# Substitutions in a nanobody directed at FliT

The target was the flagellar protein FliT from Lactobacillaceae.

Target sequence: MLSSAAISEIVDGLWLSVTSLLNETNRLKKHSRSQRDYDAVVAERVTPRLAALDELIDWLPTDRLSDAAQTRLAAIRQGMSQLKEDQHRQLDADLLKKRNLDREEGRISRHRRF

Starting nanobody, numbered sequentially along the chain: QVQLVESGGGLVQPGGSLRLSCAASGIYIFLYDMGWYRQAPGKQRELVARSTLDGSTNYADSVKGRFTISRDNDKSTVYLQMNSLKPEDTAVYYCNIADEFSTSGRGYDSWGQGTQVTVSS

Here is the predicted structure of the unmutated complex.
């Protein structure tokens, strides 16, 4: 049976993991140049970690969490919900088009500098 | 990248009210502690109001009863309602987002560029 201190460390670890994944998916949403690239990175780097985090969260003995830990777990669950939504996100086609045009202009500008 | 943009500052007469907004992009604010700080010329930056993840709020003594911090997680925005403003409240107001690990140097701690509040006749 795990101590209260050990359970608290697990909750802190879950929070760090969920925030890391949210930062990753935010970066992908902002910078991916195609739906295929977005989907590929999500399937490789996000989906397996999300499944593992779900198992850990379901395992947690919620009746032994402090009020502070339960509040943090609620935030973790909200972050998981956002990640599940991002798992299947369709990127805006107009945004992808503009993003690719901006990249091409940047590439041309670098060539001109010399 | 995370950007915090404060707005709602300006010039107001004593006794007036302002509502400051801090719009966060690139981050989900429901994961973090949030705060408003202020800095007057020649003074150190000081805490004004703080909202922690556990739902607690904390205020500097000089603003208790006059200022209210709040969040709208759906809009990724933090507010500071400032009532009964005094000349002593004149400062640049900064929004801060931090996590519990930020004090150990391993976490996240980000600041906006600030918005000027001037309380003058």
């Amino acid at each position: 049976m795990l101590s209260s201190a050990a359970i608290s460390e697990i909750v802190d670890g879950l929070w760090l993991s969920v925030t890391s994944l949210l930062n990753e998916t935010n970066r992908l949403k902002k910078h991916s140049r195609s739906q295929r690239d977005y989907d590929a990175v999500v399937a490789e780097r996000v989906t397996p970690r999300l499944a593992a985090l779900d198992e850990l969260i379901d395992w947690l003995p919620t009746d032994r969490l402090s009020d502070a830990a339960q509040t943090r777990l609620a935030a973790i669950r909200q972050g998981m919900s956002q990640l599940k939504e991002d798992q299947h996100r369709q990127l805006d086609a107009d945004l992808l088009k503009k993003r690719n045009l901006d990249r091409e202009e940047g590439r041309i500008s670098r060539h001109r500098r010399f | 990248q995370v950007q915090l943009v404060e707005s709602g500052g300006g010039l107001v007469q004593p006794g007036g009210s302002l509502r400051l907004s801090c719009a966060a992009s690139g981050i989900y604010i429901f994961l973090y502690d949030m705060g408003w700080y202020r800095q007057a010329p020649g003074k150190q930056r000081e805490l004004v109001a703080r909202s922690t993840l556990d739902g607690s709020t904390n205020y500097a003594d000089s603003v208790k009863g006059r200022f209210t911090i709040s969040r709208d997680n759906d809009k990724s925005t933090v507010y500071l309602q400032m009532n009964s403003l005094k000349p002593e409240d004149t400062a640049v107001y900064y929004c801060n987002i931090a996590d519990e690990f930020s004090t150990s140097g391993r976490g996240y701690d980000s600041w906006g560029q600030g918005t000027q509040v001037t309380v003058s006749s």

Every contact and outcome was inferred from predicted structures, and nothing was measured.

## Step 1: Leu31 to Phe

Changing binder Leu31 to Phe, in the CDR1 loop, was predicted to destabilize the complex. Leucine had rested against target Trp15, Thr19 and Ala75, whereas the variant could not be placed reliably. The rigid ring may have been too bulky for this site between helices. The starting design remained the parent sequence.

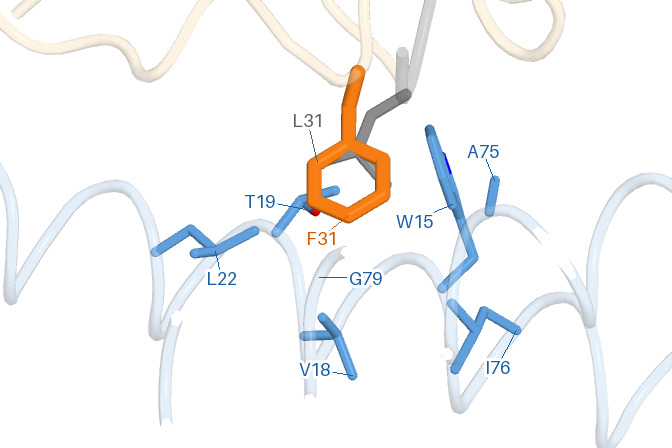
Binder Leu31 to Phe, with the old side chain gray, the new one orange and target residues, including Trp15, Thr19 and Ala75, blue. In every panel, a dashed line is a polar contact in that particular model; some don't hold up in repeat predictions, and the text doesn't count them.

## Step 2: Leu31 to Met, Ser102 to Pro, Thr103 to Ser

Leu31 to Met, together with Ser102 to Pro and Thr103 to Ser in CDR3, was predicted to stabilize the complex greatly. Methionine kept leucine's contacts, reached target Val18 and Leu22, and added a backbone hydrogen bond to target Trp15, although binder Asp99 stopped packing there. Neither position 102 nor 103 engaged FliT consistently, before or after. A flexible hydrophobic chain plausibly fitted between the helices better, but its effect was not isolated. All three substitutions were carried forward.

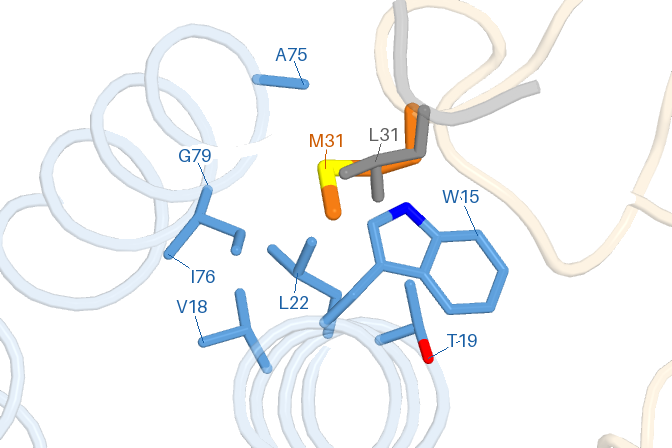
Binder Leu31 to Met among target Trp15, Val18, Thr19, Leu22 and Ala75.

## Step 3: Gly26 to Glu

Gly26 to Glu in CDR1 stabilized the predicted complex. Glycine had only grazed target Asn23 and Asn26, while glutamate made a backbone hydrogen bond to Asn26. Binder Ser25 gained a backbone hydrogen bond to target Lys30, and binder Phe101 reached target Leu16. Since the new bonds involved backbone, loop shape may have mattered more than charge. This variant became the parent sequence.

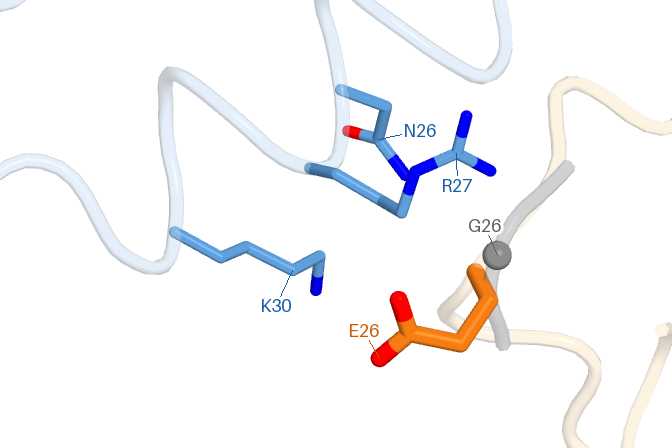
Binder Gly26 to Glu beside target Asn26, Arg27 and Lys30.

## Step 4: Tyr28 to Val, Phe30 to Tyr, Tyr32 to Leu

For Tyr28 to Val, Phe30 to Tyr and Tyr32 to Leu in CDR1, the prediction was a large destabilization. Tyr28 had packed against target Leu22, Asn26 and Gln82 and hydrogen-bonded to Lys29 and Asp86. Valine, short and without a hydroxyl, lost the last three, a likely cost despite a new backbone bond to target Asn23. Residue 30 shifted from target Gln78 and Gly79 to Leu22 and Gln82, while residue 32 stayed on Trp15. Binder Ser25 and Glu26 also lost their backbone bonds. The parent sequence was kept.

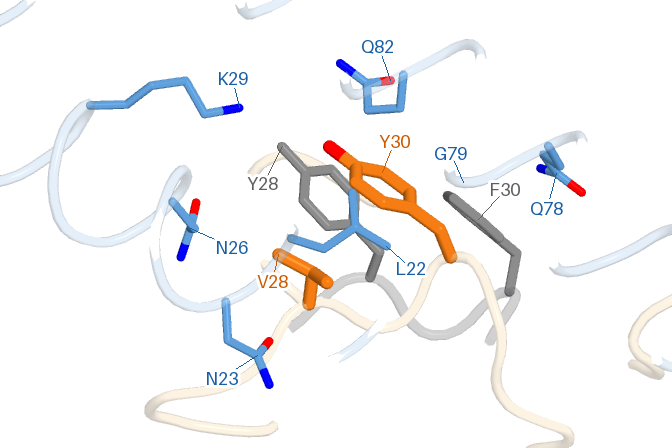
Binder Tyr28 to Val and Phe30 to Tyr near target Leu22, Lys29 and Gln82.

## Step 5: Ile27 to Val, Tyr28 to Phe, Phe30 to Leu, Phe101 to Leu

Combining Ile27 to Val, Tyr28 to Phe, Phe30 to Leu and Phe101 to Leu was predicted to destabilize the complex. Phe28 preserved tyrosine's packing and gained a backbone bond to target Asn23, but lost the hydrogen bonds to Lys29 and Asp86, suggesting that the hydroxyl mattered. The leucines at 30 and 101 gave up target Gly79 and Asp12, respectively. Binder residue 27 remained peripheral, and the Ser25 and Glu26 backbone bonds disappeared. None of the four was retained.

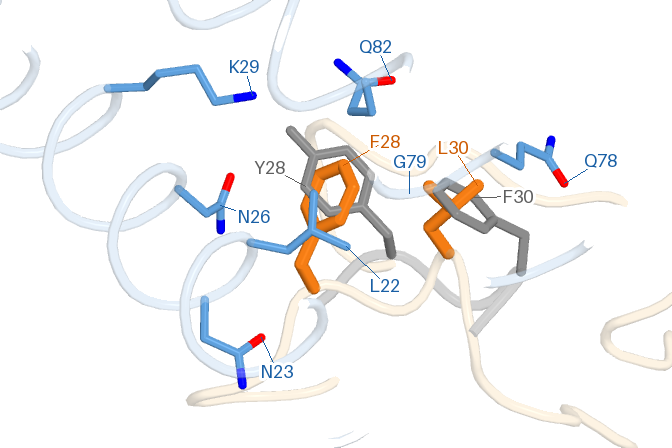
Binder Tyr28 to Phe and Phe30 to Leu with target Asn26, Lys29, Gln78 and Gly79.

## Step 6: Tyr32 to Lys, Pro102 to Val, Ser103 to Phe, Tyr108 to His

Tyr32 to Lys, Pro102 to Val, Ser103 to Phe and Tyr108 to His strongly destabilized the modelled complex and were discarded. No reliable binding arrangement emerged. In the parent sequence, both tyrosines lay against target Trp15, Pro102 made only glancing contact, and Ser103 by now packed against target Ser8 and Glu9 and hydrogen-bonded to Asp12. A charge beside Trp15 or the loss of serine's hydroxyl could each have contributed.

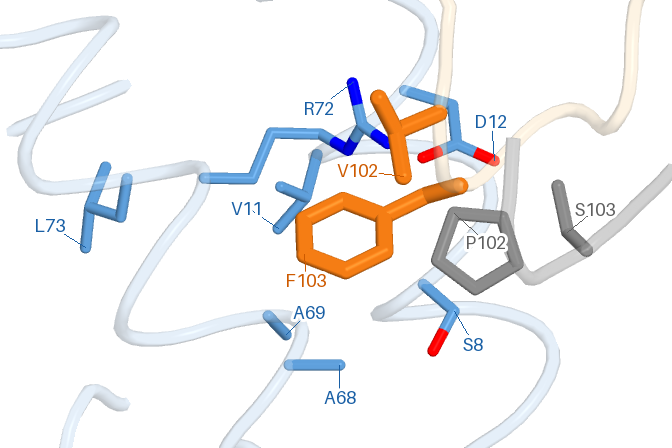
Binder Ser103 to Phe and Pro102 to Val, laid onto the parent's pose, near target Ser8, Asp12 and Arg72.

## Step 7: Leu53 to Asn

The CDR2 substitution Leu53 to Asn was predicted to destabilize the complex severely. Both residues merely brushed target Thr71 and Ala75, with asparagine also approaching Trp15, and binder Phe30 gained packing against target Leu22 and Gln82. These contacts did not explain the loss. Leucine was retained.

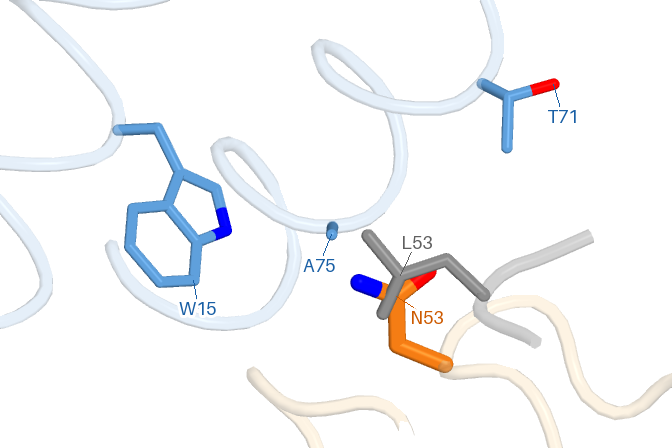
Binder Leu53 to Asn beside target Trp15, Thr71 and Ala75.

## Step 8: Glu26 to Gly, Glu100 to Tyr, Ser104 to Thr, Gly107 to Arg

Reverting Glu26 to Gly alongside Glu100 to Tyr, Ser104 to Thr and Gly107 to Arg in CDR3 left predicted stability about the same. The backbone bonds to target Asn26 and Lys30 were lost, and the CDR3 replacements behaved like their predecessors. New packing of binder Met31, Pro102 and Ser103 against target Thr19, Arg72 and Asp12, respectively, may have compensated. The parent sequence stood.

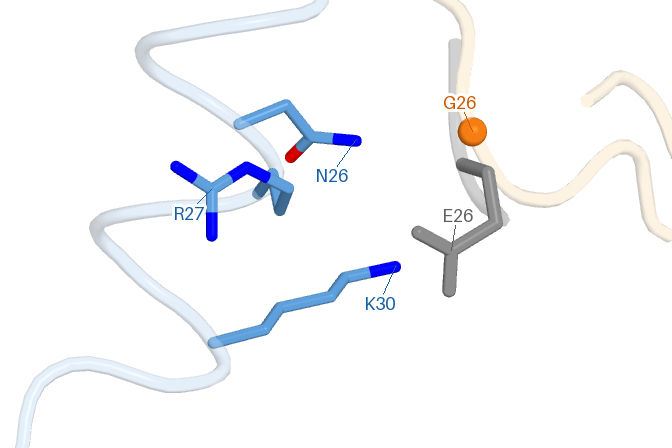
Binder Glu26 to Gly near target Asn26, Arg27 and Lys30.

## Step 9: Glu100 to Tyr

On its own, Glu100 to Tyr was predicted neither to stabilize nor to destabilize the complex appreciably. Both residues hydrogen-bonded to target Arg72 through the backbone, which probably explained why such different side chains were interchangeable. The substitution was not adopted at this step.

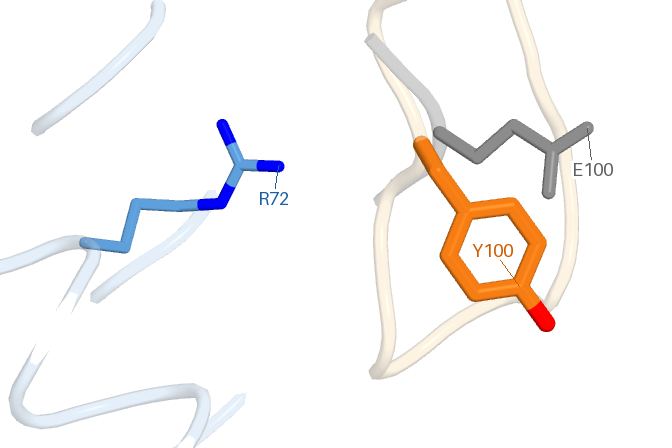
Binder Glu100 to Tyr beside target Arg72.

## Step 10: Ile27 to Thr, Phe30 to Tyr, Tyr32 to Gly

With Ile27 to Thr, Phe30 to Tyr and Tyr32 to Gly, the complex was predicted to be far less stable. The variant had no dependable placement on FliT. Ile27 had made little contact, but Phe30 had covered target Gln78 and Gly79, and Tyr32 had leaned on target Trp15. Glycine would remove that ring and could loosen CDR1, one plausible cause. The set was dropped.

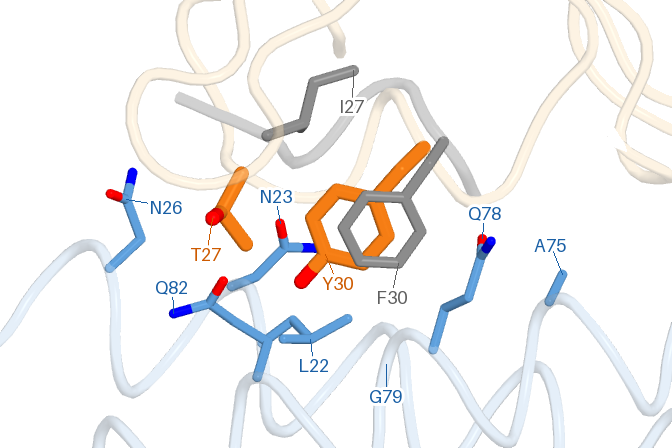
Binder Phe30 to Tyr and Ile27 to Thr with target Asn23, Asn26, Gln78 and Gly79.

## Step 11: Tyr28 to His, Met31 to Trp, Leu53 to Lys

Introducing Tyr28 to His, Met31 to Trp and Leu53 to Lys was predicted to destabilize the complex greatly. The binder's position became uncertain. Tryptophan may have overfilled methionine's site among target Trp15, Leu22 and Ala75, as proposed for phenylalanine. However, the hydrogen-bonding Tyr28 and the sensitive Leu53 were replaced too, so no single cause could be assigned. The parent sequence was unchanged.

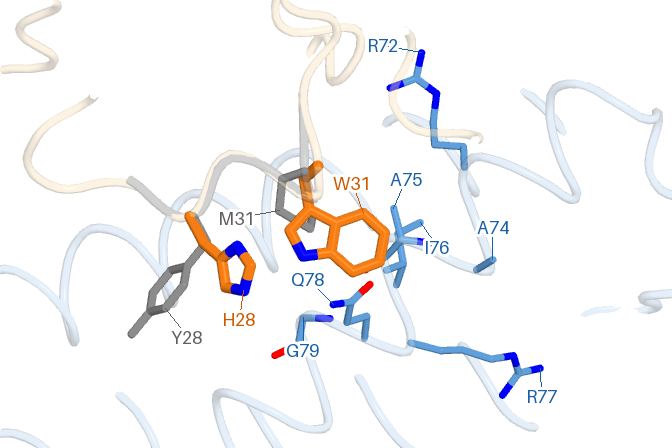
Binder Met31 to Trp and Tyr28 to His, laid onto the parent's pose, with target Ala75, Ile76 and Gly79.

## Step 12: Phe30 to His, Asp99 to Glu, Ser103 to Tyr

Phe30 to His, Asp99 to Glu and Ser103 to Tyr produced a large predicted destabilization and were not kept. His30 only skimmed the surface that phenylalanine had covered, while Glu99 preserved the salt bridge to target Arg72. Tyr103 lay against target Ala5 and Ser8 without serine's hydrogen bonds to Asp12, and binder Asp54 left target Thr71. New CDR1 contacts with target Asn23 apparently failed to offset these losses.

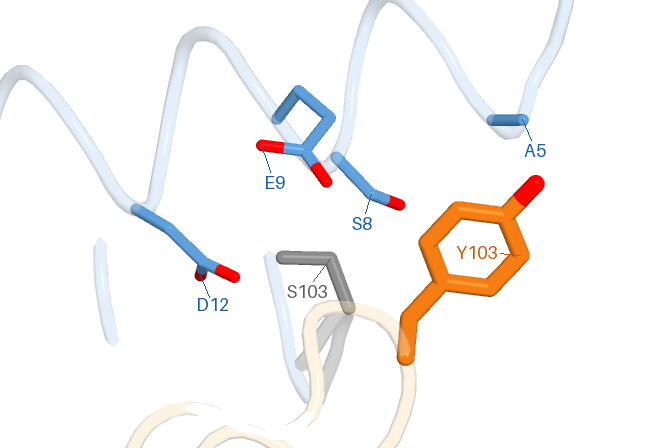
Binder Ser103 to Tyr near target Ala5, Ser8, Glu9 and Asp12.

## Step 13: Glu26 to Gly, Glu100 to Tyr, Gly107 to Arg

Glu26 to Gly, Glu100 to Tyr and Gly107 to Arg were together predicted to be neutral. This time glycine kept the backbone bond to target Asn26. Tyr100 held the one to target Arg72, and Arg107 found no consistent partner. Binder Ser25 lost target Lys30, while binder Met31 gained target Thr19. Glutamate at 26 thus seemed dispensable in this combination, but the parent sequence was retained.

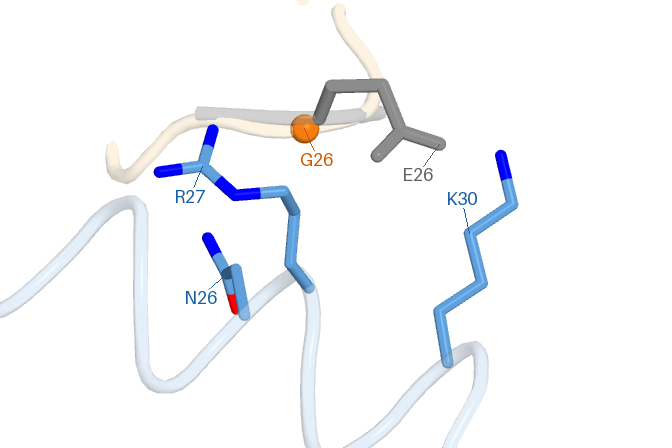
Binder Glu26 to Gly with target Asn26, Arg27 and Lys30.

## Step 14: Tyr28 to Met, Met31 to Asp, Tyr108 to Phe

Substituting Tyr28 to Met, Met31 to Asp and Tyr108 to Phe sharply destabilized the computed complex. No trustworthy binding geometry remained. Aspartate would bring a charge into methionine's largely nonpolar site, and Met28 lacked a hydroxyl for target Lys29 and Asp86. Either could have been costly, and the milder change at 108, formerly against target Trp15 and Leu16, could not be judged separately. All three were discarded.

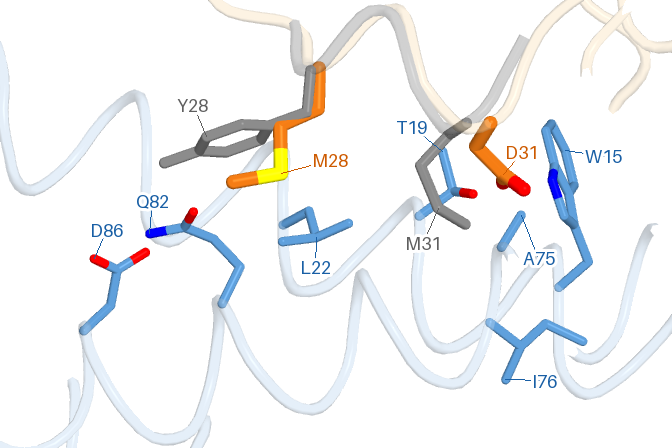
Binder Tyr28 to Met and Met31 to Asp, laid onto the parent's pose, near target Trp15, Leu22 and Asp86.

## Step 15: Tyr32 to Trp, Asp54 to Glu, Asp99 to Glu

Tyr32 to Trp, Asp54 to Glu in CDR2 and Asp99 to Glu were predicted to destabilize the complex strongly. Each larger residue kept its contacts, variously with target Trp15, Thr71 and Arg72, and Trp32 added target Thr19. Binder Ser103 lost its backbone bond to target Asp12, hinting at a displaced CDR3, but the contacts did not account for so large an effect. The parent sequence stayed.

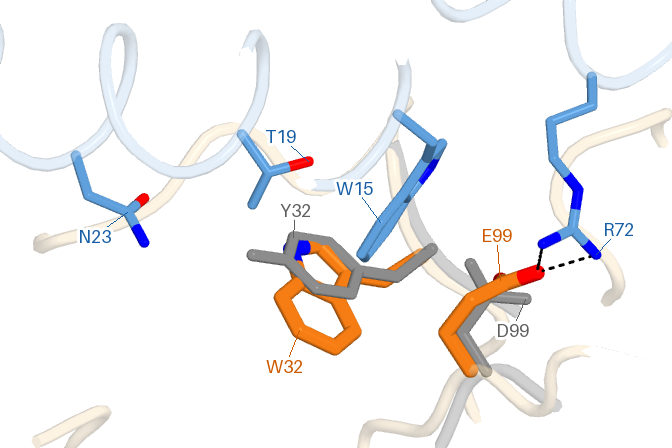
Binder Tyr32 to Trp and Asp99 to Glu beside target Trp15, Thr19 and Arg72.

## Step 16: Ile27 to Val, Asp99 to Ser, Glu100 to Tyr, Gly107 to Arg

The combination of Ile27 to Val, Asp99 to Ser, Glu100 to Tyr and Gly107 to Arg was predicted to stabilize the complex. Val27 gained a backbone hydrogen bond to target Asn26, although binder Ser25 lost its bond to target Lys30. Ser99 stayed on target Trp15 but gave up the salt bridge to Arg72, against which binder Pro102 now packed. The substitutions at 100 and 107 left their own contacts unaltered and had appeared in neutral variants, so the gain may have come from position 27, 99 or both. All four entered the parent sequence.

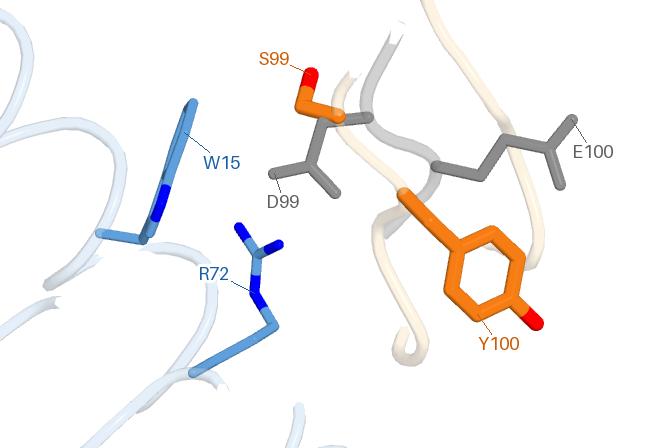
Binder Asp99 to Ser and Glu100 to Tyr with target Trp15 and Arg72.

## Step 17: Pro102 to Gly

Pro102 to Gly lowered the predicted stability of the complex. Glycine exchanged packing against target Arg72 for a backbone bond to Asp12, while binder Ser103 lost its hydrogen bonds to target Asp12 and its packing against Ser8. Proline's rigidity probably helped to position its neighbour, and proline was kept.

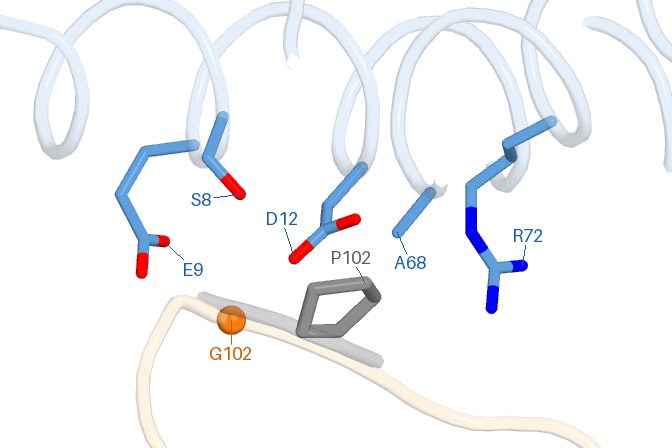
Binder Pro102 to Gly near target Ser8, Asp12 and Arg72.

## Step 18: Phe30 to Ser

After Phe30 to Ser, predicted stability was essentially unchanged. Serine kept target Gln78, lost Gly79 and hydrogen-bonded to Gln82. Other CDR1 contacts shifted: binder Glu26 gained a salt bridge to target Lys30, while binder Tyr28 lost target Asn26 and Lys29, and binder Met31 lost target Leu22. Gains and losses appeared to balance, and the substitution was not carried forward.

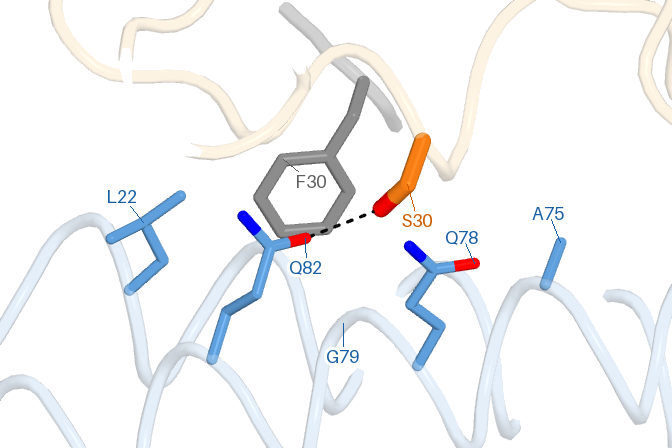
Binder Phe30 to Ser beside target Gln78, Gly79 and Gln82.

## The final design and what FliT wants from a binder

The best design came from step 16 and was predicted to form a far more stable complex than the starting nanobody. It carried Gly26 to Glu, Ile27 to Val, Leu31 to Met, Asp99 to Ser, Glu100 to Tyr, Ser102 to Pro, Thr103 to Ser and Gly107 to Arg.

Final sequence: QVQLVESGGGLVQPGGSLRLSCAASEVYIFMYDMGWYRQAPGKQRELVARSTLDGSTNYADSVKGRFTISRDNDKSTVYLQMNSLKPEDTAVYYCNIASYFPSSGRRYDSWGQGTQVTVSS

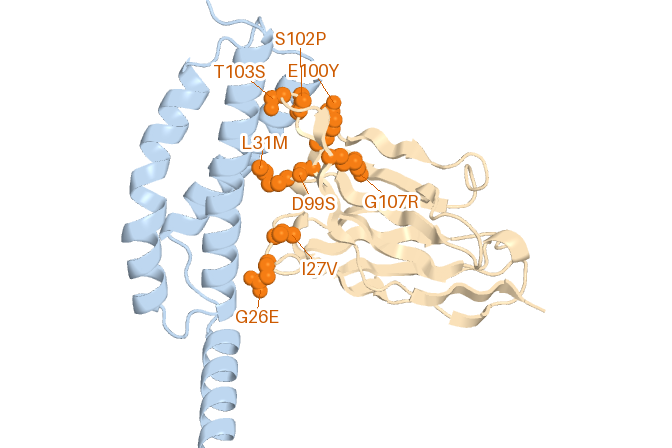
The final complex, with FliT pale blue, the binder pale orange and side chains that differ from the start as orange spheres.

The predictions favored covering the helical surface around target Trp15, Leu22 and Ala75 with a flexible hydrophobic Met31, supported at Trp15 by the binder's aromatic Tyr32 and Phe101. On one side, they favored binder Tyr28, whose ring and hydroxyl allowed both packing and hydrogen bonds to target Lys29 and Asp86, along with CDR1 backbone bonds to Asn26. On the other, they favored a rigid Pro102 and a small polar Ser103 facing target Asp12. Binder position 100 tolerated glutamate or tyrosine, position 30 accepted serine, and the salt bridge from 99 was dispensable.

The predictions disfavored a bulky ring at binder position 31, asparagine in place of Leu53 and glycine at 102. On the evidence of combined substitutions only, they also argued against a charge at 31, a large aromatic at 103, and replacing Tyr28 or Tyr32.